Biochemist: Let's begin with the surface the binder covers. What does this patch of the target look like?

Structural biologist: The target is a 3'-5' exonuclease from a Chthonomonadales bacterium. The binder, a small helical protein, lies across a loop running from I27 to R30, a helical stretch from P59 to I64, and a region around Y101, R104 and W149 to R151. So it meets greasy residues such as I27 and I64, an acid at D60, and bases at R30, R104 and R151.

Biochemist: Here are the two starting sequences.
Target: MSTALARIKEIVPQGDFVILDTETTGIDYRAEIVQIGMVDANGTVLLDSFVRPTIAIPPDATAIHGITDSMVADAPRLSDLADTIRGLLKGRPAIVYNAEYDMRLLSQSSRALGLAVDWQAAASRWICAMLAYAEHRGVPGRRYGEFRWHRLGDAARFEGIQVANAHAAVGDCLMTLALVRKMAGV
Starting binder: MNKEILKNKKYTEEQREEVKEDYKEAMEMVSGLPAEKVVEKIKTDEDIKEKAKAVLEWEDSNRQ

Structure prediction before any mutation:
Amino acid sequence: MSTALARIKEIVPQGDFVILDTETTGIDYRAEIVQIGMVDANGTVLLDSFVRPTIAIPPDATAIHGITDSMVADAPRLSDLADTIRGLLKGRPAIVYNAEYDMRLLSQSSRALGLAVDWQAAASRWICAMLAYAEHRGVPGRRYGEFRWHRLGDAARFEGIQVANAHAAVGDCLMTLALVRKMAGV
Amino acid sequence: MNKEILKNKKYTEEQREEVKEDYKEAMEMVSGLPAEKVVEKIKTDEDIKEKAKAVLEWEDSNRQ
């Protein structure tokens, strides 16, 4: 059984993976995606789209990422993007900073639209870069047996990675890409 | 964070601070940005309970 860090060190040098990031309405089980970004192992942008949620974007989410209801009013629904996203994931590992969160948000957003997609099966693997980096840094966390989790922006700064627009989903994808390349020694 | 916190209708200052810090950390993790301003919007016991539930849901999904 390999750790997230071990998976990163195995997969990243192979160069056949995608990075995914979302912005959302929140962290709870009613939250929905409002932006999705995907890049490949070379940093080529595969997807960069707002997503129109079925619920209003709470002010505290907007305060963080700057995305408002008016910005997404004419955006595609997740159901309009689902086939594109599945096609981009097919046959490749997906690397995500906090992968369990984004996978849950894909499922929750799908359920809100009556869309039945098995997102777990859409990629060959789902690998969490947040957990990999926590292990890489090795600082004990608040819970027994865990390592401290680090914000993506803090991780990038600590590693000397140039910080793009951090609240754009594609920008976060590029930060994640640079970070996993450092962890894998490429 | 301990699930027992959701049983309360009123919260001590220590409990409020725990929830605020955990909520801030979770929102920072998912956004990649500092979230101090959202903590300032948490005022009532009902706000605390709502945010505690959100944190527990986020933490639970990360354990799977």

Structural biologist: One caution: both the complexes and the verdicts on binding come from computed structures and the scores of their interfaces, not from measurements.

Biochemist: The first candidate is M27Q. M27 is in the binder's second helix and packs against the target's I27 and I64. What does the substitution do to the strength of the complex?

Structural biologist: It is predicted to weaken it greatly, so the starting design remains the current lead. The model gives no reliable placement for Q27, so I can't list new contacts. A likely reason is that a polar amide suits those two isoleucines less well than methionine does.

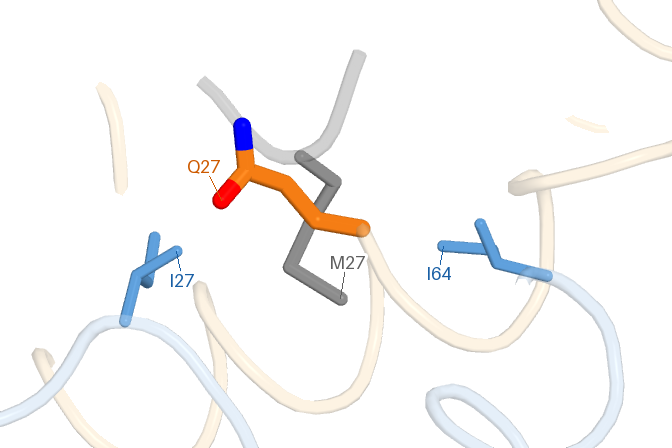
Close-up of M27Q laid onto the earlier design's pose, with the old side chain gray, the new one orange, and the target's I27 and I64 blue. Throughout, dashed lines are the polar contacts of just the one model drawn; the text counts only contacts that most of the models share.

Biochemist: Next is E57N, in the binder's fourth helix. E57 packs on the target's Y29, its side chain hydrogen-bonds to the backbone of Y29, and its own backbone also bonds to Y29. Would this variant bind less well than the current lead?

Structural biologist: Yes, less well, by prediction, and the lead is unchanged. N57 still packs on Y29 and now reaches R104 and the backbone of I27 and D28. However, both hydrogen bonds from position 57 to Y29 disappear, as does the one from the binder's own D60. Asparagine is shorter and uncharged, which may be why it doesn't replace glutamate here.

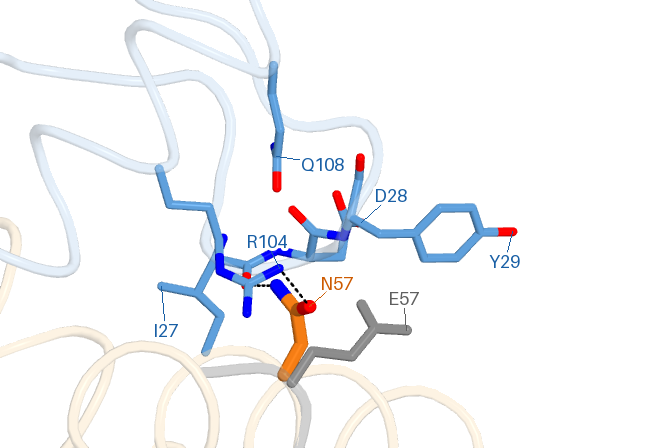
Close-up of E57N with the target's I27, D28, Y29 and R104.

Biochemist: Then E40K, in the third helix. E40 has no steady contact with the target. Where does this candidate stand relative to the current lead?

Structural biologist: Ahead of it, according to the predictions, so E40K is carried forward. K40 doesn't touch the target steadily either. Elsewhere, the binder's A26 now packs on I27 and its M27 on the target's D60, while W58 and N62 lose their hydrogen bonds to N98. The contacts don't explain the gain.

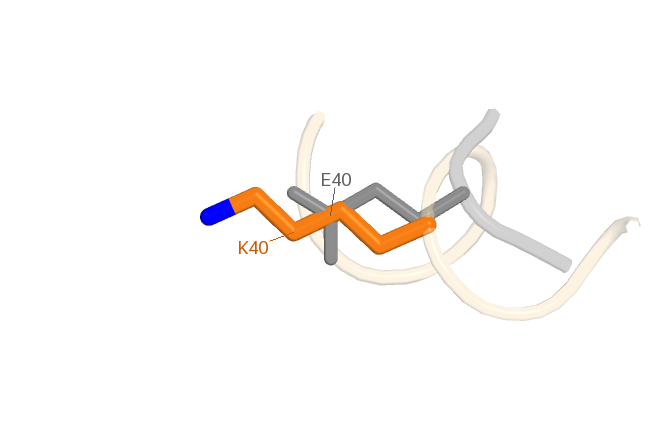
Close-up of E40K, where no target residue is close enough to be drawn.

Biochemist: L33Q is in the loop after the second helix, where L33 packs on the target's I64. Does it favour or disfavour binding?

Structural biologist: Neither, as far as the model can tell: its predicted binding is level with the current lead, which stays. Q33 packs on I64 and H167, and neighbouring G32 gains a backbone hydrogen bond with G153. Glutamine's carbon chain can probably still cover I64 at this spot.

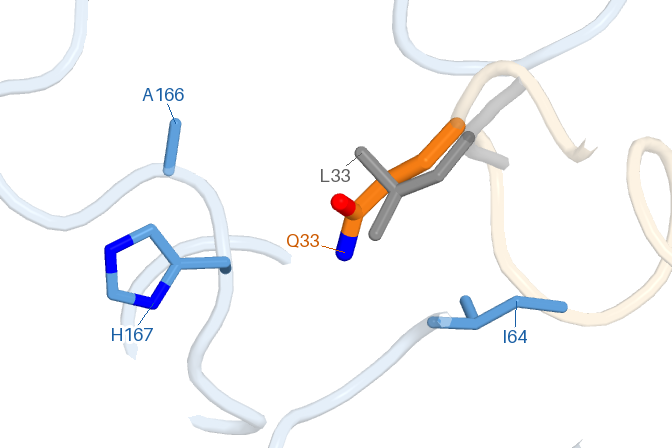
Close-up of L33Q with the target's I64 and H167.

Biochemist: Now three substitutions together: G32N in that loop, V55P in the fourth helix and Q64A at the chain's end. The old residues make only light contact, G32 with R151 to G153, V55 with I27 and Q64 with E100. What happens to the strength of the complex?

Structural biologist: It is expected to fall sharply, and the current lead holds. None of the three new residues has a trustworthy placement. Proline is a poor fit inside a helix, so V55P is a reasonable suspect, but nothing here separates the three.

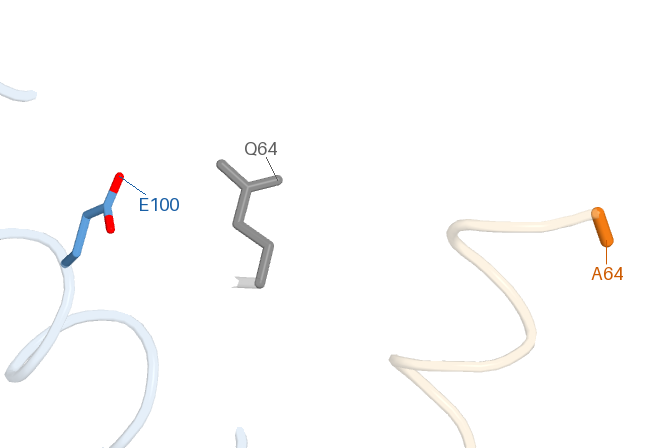
Close-up of Q64A laid onto the earlier design's pose, with the target's E100.

Biochemist: K37Q is at the third helix, where K37 just grazes the target's A63. Would it bind less well than the current lead?

Structural biologist: Yes, it is modelled as the weaker binder, and the lead stays. Q37 has no steady contact, and S61 loses a backbone hydrogen bond to Y29. Swapping lysine for glutamine removes a positive charge and some length, which may matter, though such a light contact explains little.

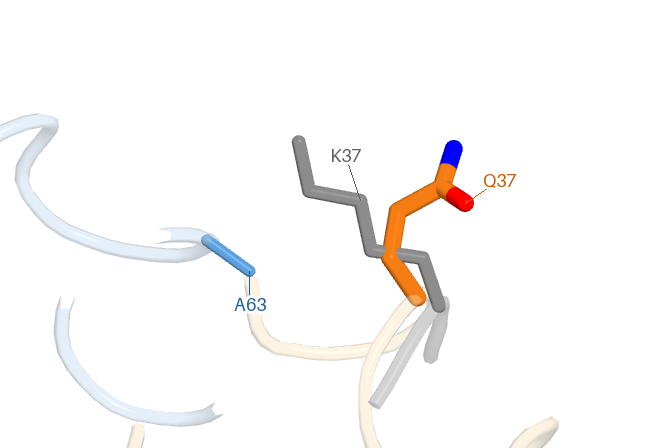
Close-up of K37Q with the target's A63.

Biochemist: S31W comes at the end of the second helix. S31 lightly touches the target's I64 and D172. Where does the tryptophan variant stand?

Structural biologist: Behind the current lead in predicted binding, so it is set aside. W31 does find partners: it hydrogen-bonds to the target's E23 and packs on T24, G26, I64 and H65. Meanwhile, the binder's A26 and M27 lose I27, and L33 loses I64. My inference is that so large a side chain displaces its neighbours.

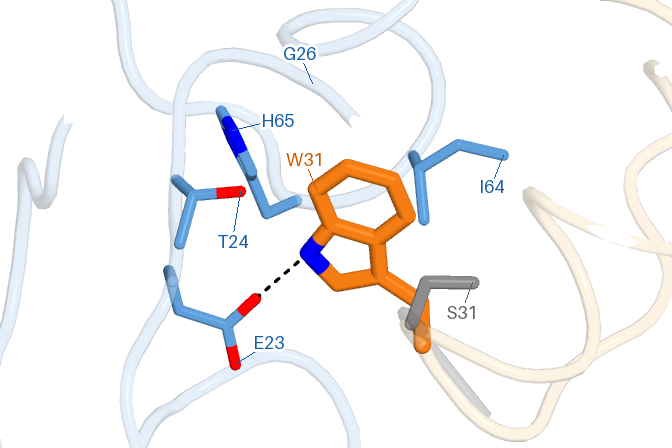
Close-up of S31W with the target's E23, T24, G26, I64 and H65.

Biochemist: V38A is in the third helix. V38 packs on the target's D60 and I64. Does the substitution favour binding?

Structural biologist: It is predicted to favour it, and V38A joins E40K in the current lead. A38 keeps both partners. The binder's K41 now packs on the target's D60, while M27 no longer does. Bringing a lysine up to an acid is a plausible source of the gain, but not a proven one.

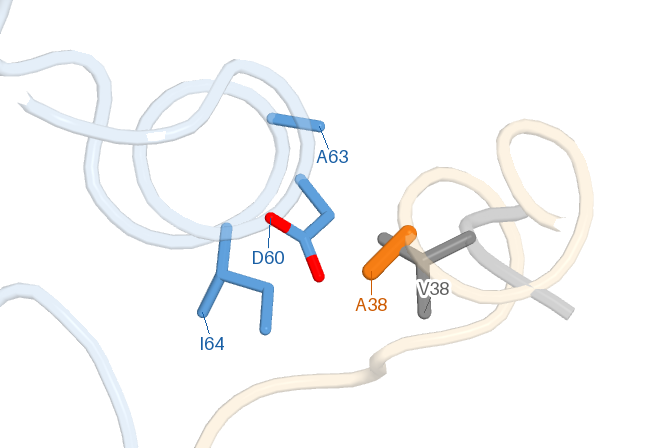
Close-up of V38A with the target's D60, A63 and I64.

Biochemist: D60L concerns the binder's own D60, in the fourth helix, which hydrogen-bonds to the target's Y29. How does this change the strength of the complex?

Structural biologist: The computed complex is weaker, and the lead is kept. L60 only brushes Y29, and S61 beside it stops packing there. Leucine's side chain can't form hydrogen bonds, so losing that link is the likely cost.

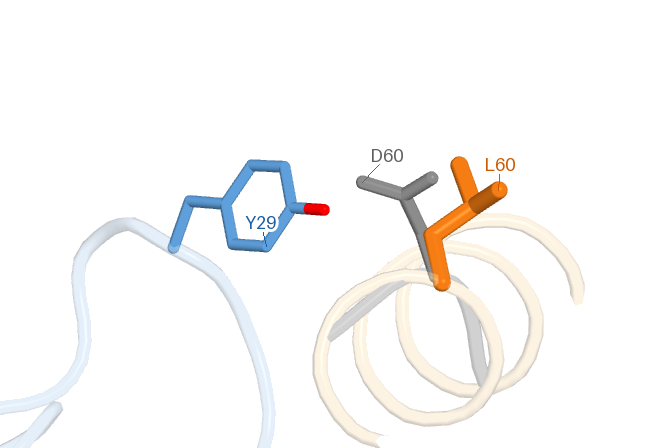
Close-up of D60L with the target's Y29.

Biochemist: Back to position 27 with M27Y. In this lead, M27 packs on the target's G26, I27 and I64. Would the tyrosine variant bind less well?

Structural biologist: Yes, it is predicted to be weaker, so methionine stays. Y27 packs on I27, A61 and I64, and E57 even gains a salt bridge with R30. Against that, A26 loses I27 and K53 comes near R30, which carries the same charge. Tyrosine's bulk and rigidity may suit this spot less than flexible methionine.

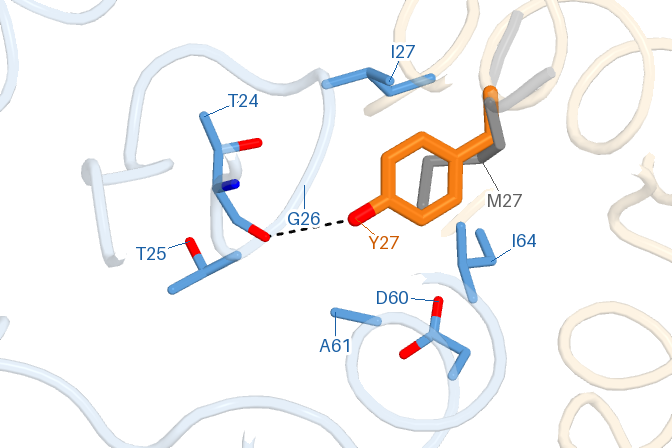
Close-up of M27Y with the target's G26, I27, A61 and I64.

Biochemist: The next candidate combines Y23E, M27Y and E57A. Y23 packs on the target's I27 and hydrogen-bonds to its D60, M27 packs as before, and E57 is still anchored at Y29, beside D28. Where does it stand?

Structural biologist: Far behind the current lead by prediction, and the lead is unchanged. None of the new side chains is placed reliably. Y23E would set an acid near the target's D60, and E57A would remove the side chain that bonds to Y29. Either could hurt, but the trial can't divide the blame.

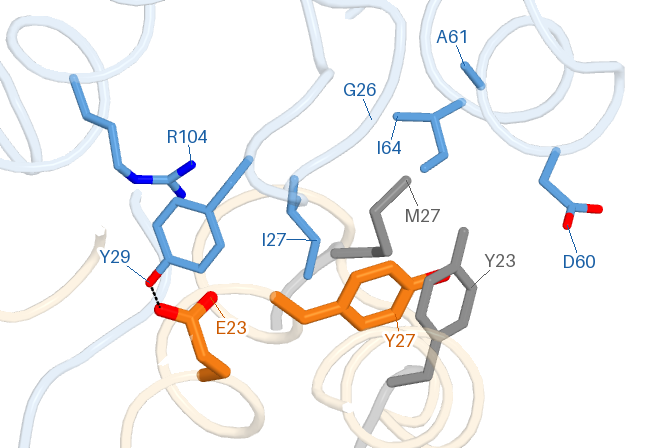
Close-up of Y23E and M27Y with the target's I27, D60, A61 and I64.

Biochemist: E57K reverses the charge at position 57, where glutamate packs on D28 and Y29 and bonds to Y29. Does that favour or disfavour binding?

Structural biologist: It strongly disfavours it in the model, so E57 stays. K57 packs on Y29 and R104, but its hydrogen bonds to Y29 are gone, along with the one from the binder's D60. New bonds from W58 and N62 to N98 evidently don't compensate. Glutamate sits near an acid, D28, so lysine might look attractive, yet it now faces the like charge of R104.

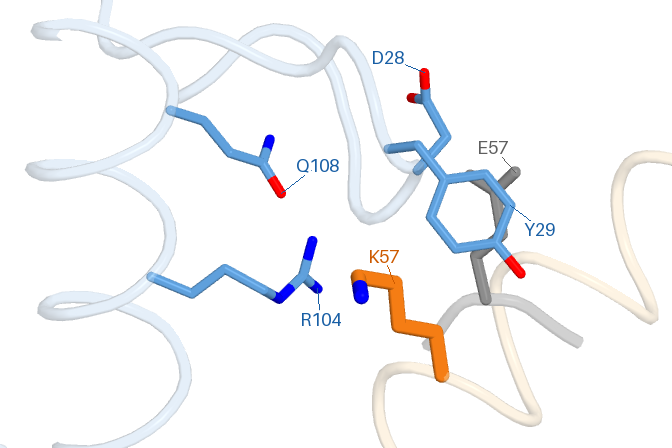
Close-up of E57K with the target's D28, Y29 and R104.

Biochemist: Another triple: L33Q, A38V and K41F. L33 packs on I64, H65 and H167, A38 on the target's D60 and I64, and K41 on P59 and D60. What does the set do to the strength of the complex?

Structural biologist: It is predicted to strengthen it, and all three are carried forward, which restores valine at 38. F41 packs on P59, D60 and A63, Q33 hydrogen-bonds to the backbone of I64, and V38 keeps its partners. K37 also gains a bond to the backbone of A63, while M27 loses its contacts. Phenylalanine's greasy ring suits P59 and A63, but the credit belongs to the set.

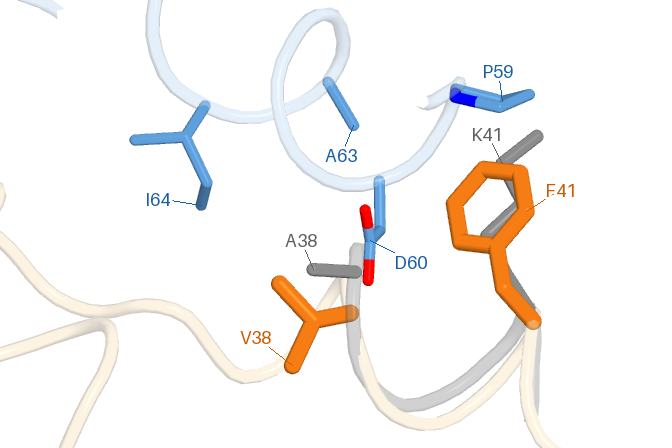
Close-up of A38V and K41F with the target's P59, D60, A63 and I64.

Biochemist: Next, E28G, A54W and E57R together. E28 forms a salt bridge with R151, A54 packs on I27, and E57 bonds to the backbone of Y29 and pairs with R30. Would this variant bind less well?

Structural biologist: Yes, far less well, the predictions say, and the lead stands. G28 barely reaches R151, W54 packs on I27 and D28, and R57 keeps only its packing on Y29. Two acids that paired with arginines are gone, a likely cost, though the individual effects can't be separated.

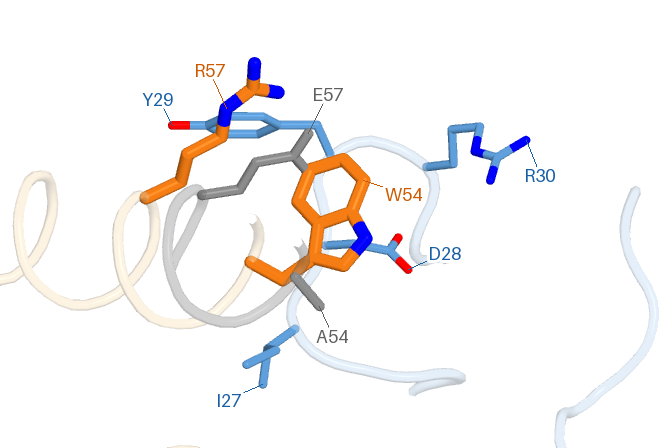
Close-up of A54W and E57R with the target's I27, D28, Y29 and R30.

Biochemist: Last, F41N. F41 packs on P59, D60 and A63 of the target. Where does the asparagine variant stand?

Structural biologist: Behind the current lead in predicted binding, so F41 remains. N41 hydrogen-bonds to the target's D60, and Q33 picks up H167, but the packing on P59 and A63 is lost. One polar bond probably doesn't repay that greasy contact.

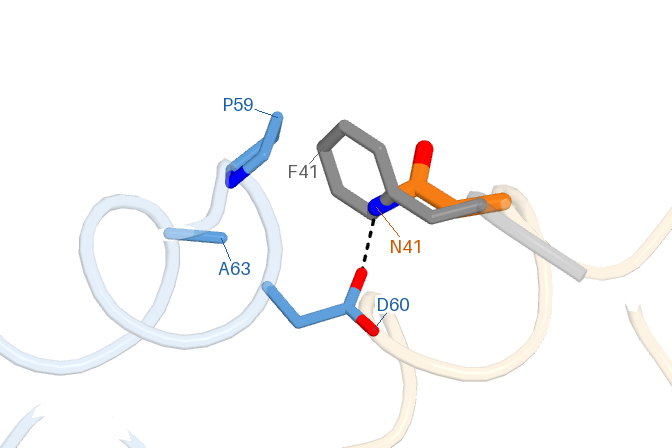
Close-up of F41N with the target's P59, D60 and A63.

Biochemist: So which design finishes as the overall best?

Structural biologist: The one carrying L33Q, E40K and K41F, with the original V38. It is predicted to bind far better than the starting design.
Final binder: MNKEILKNKKYTEEQREEVKEDYKEAMEMVSGQPAEKVVKFIKTDEDIKEKAKAVLEWEDSNRQ

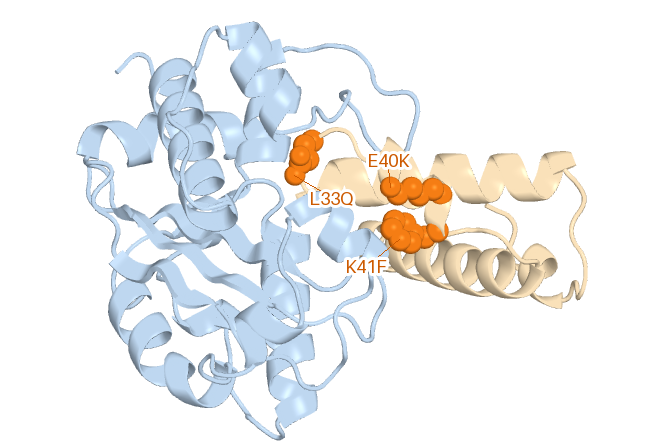
The whole final complex, with the target pale blue, the binder pale orange, and the side chains that differ from the start as orange spheres.

Biochemist: What does this target want from a binder?

Structural biologist: The predictions favor glutamate at 57, beside Y29 and R30. Asparagine and lysine each look worse alone, and alanine and arginine appear only in poor combinations. At 60, an aspartate that can bond to Y29 is favored over leucine. Facing P59 and A63, position 41 favors an aromatic over asparagine; its advantage over lysine was seen only within a set.

Position 38 wants a small greasy residue, with valine against alanine unsettled. Position 33 tolerates leucine or glutamine over I64. Lysine is favored at 37, and also at 40, without a contact to explain it. Methionine at 27 beats glutamine and tyrosine, though it makes no notable contact in the final model.

Y23 and E28 look worth keeping, for their links to the target's D60 and to R151, but they were changed only in combinations. What to avoid is a bulky tryptophan at 31, a positive charge at 57, and, more tentatively, proline within the fourth helix.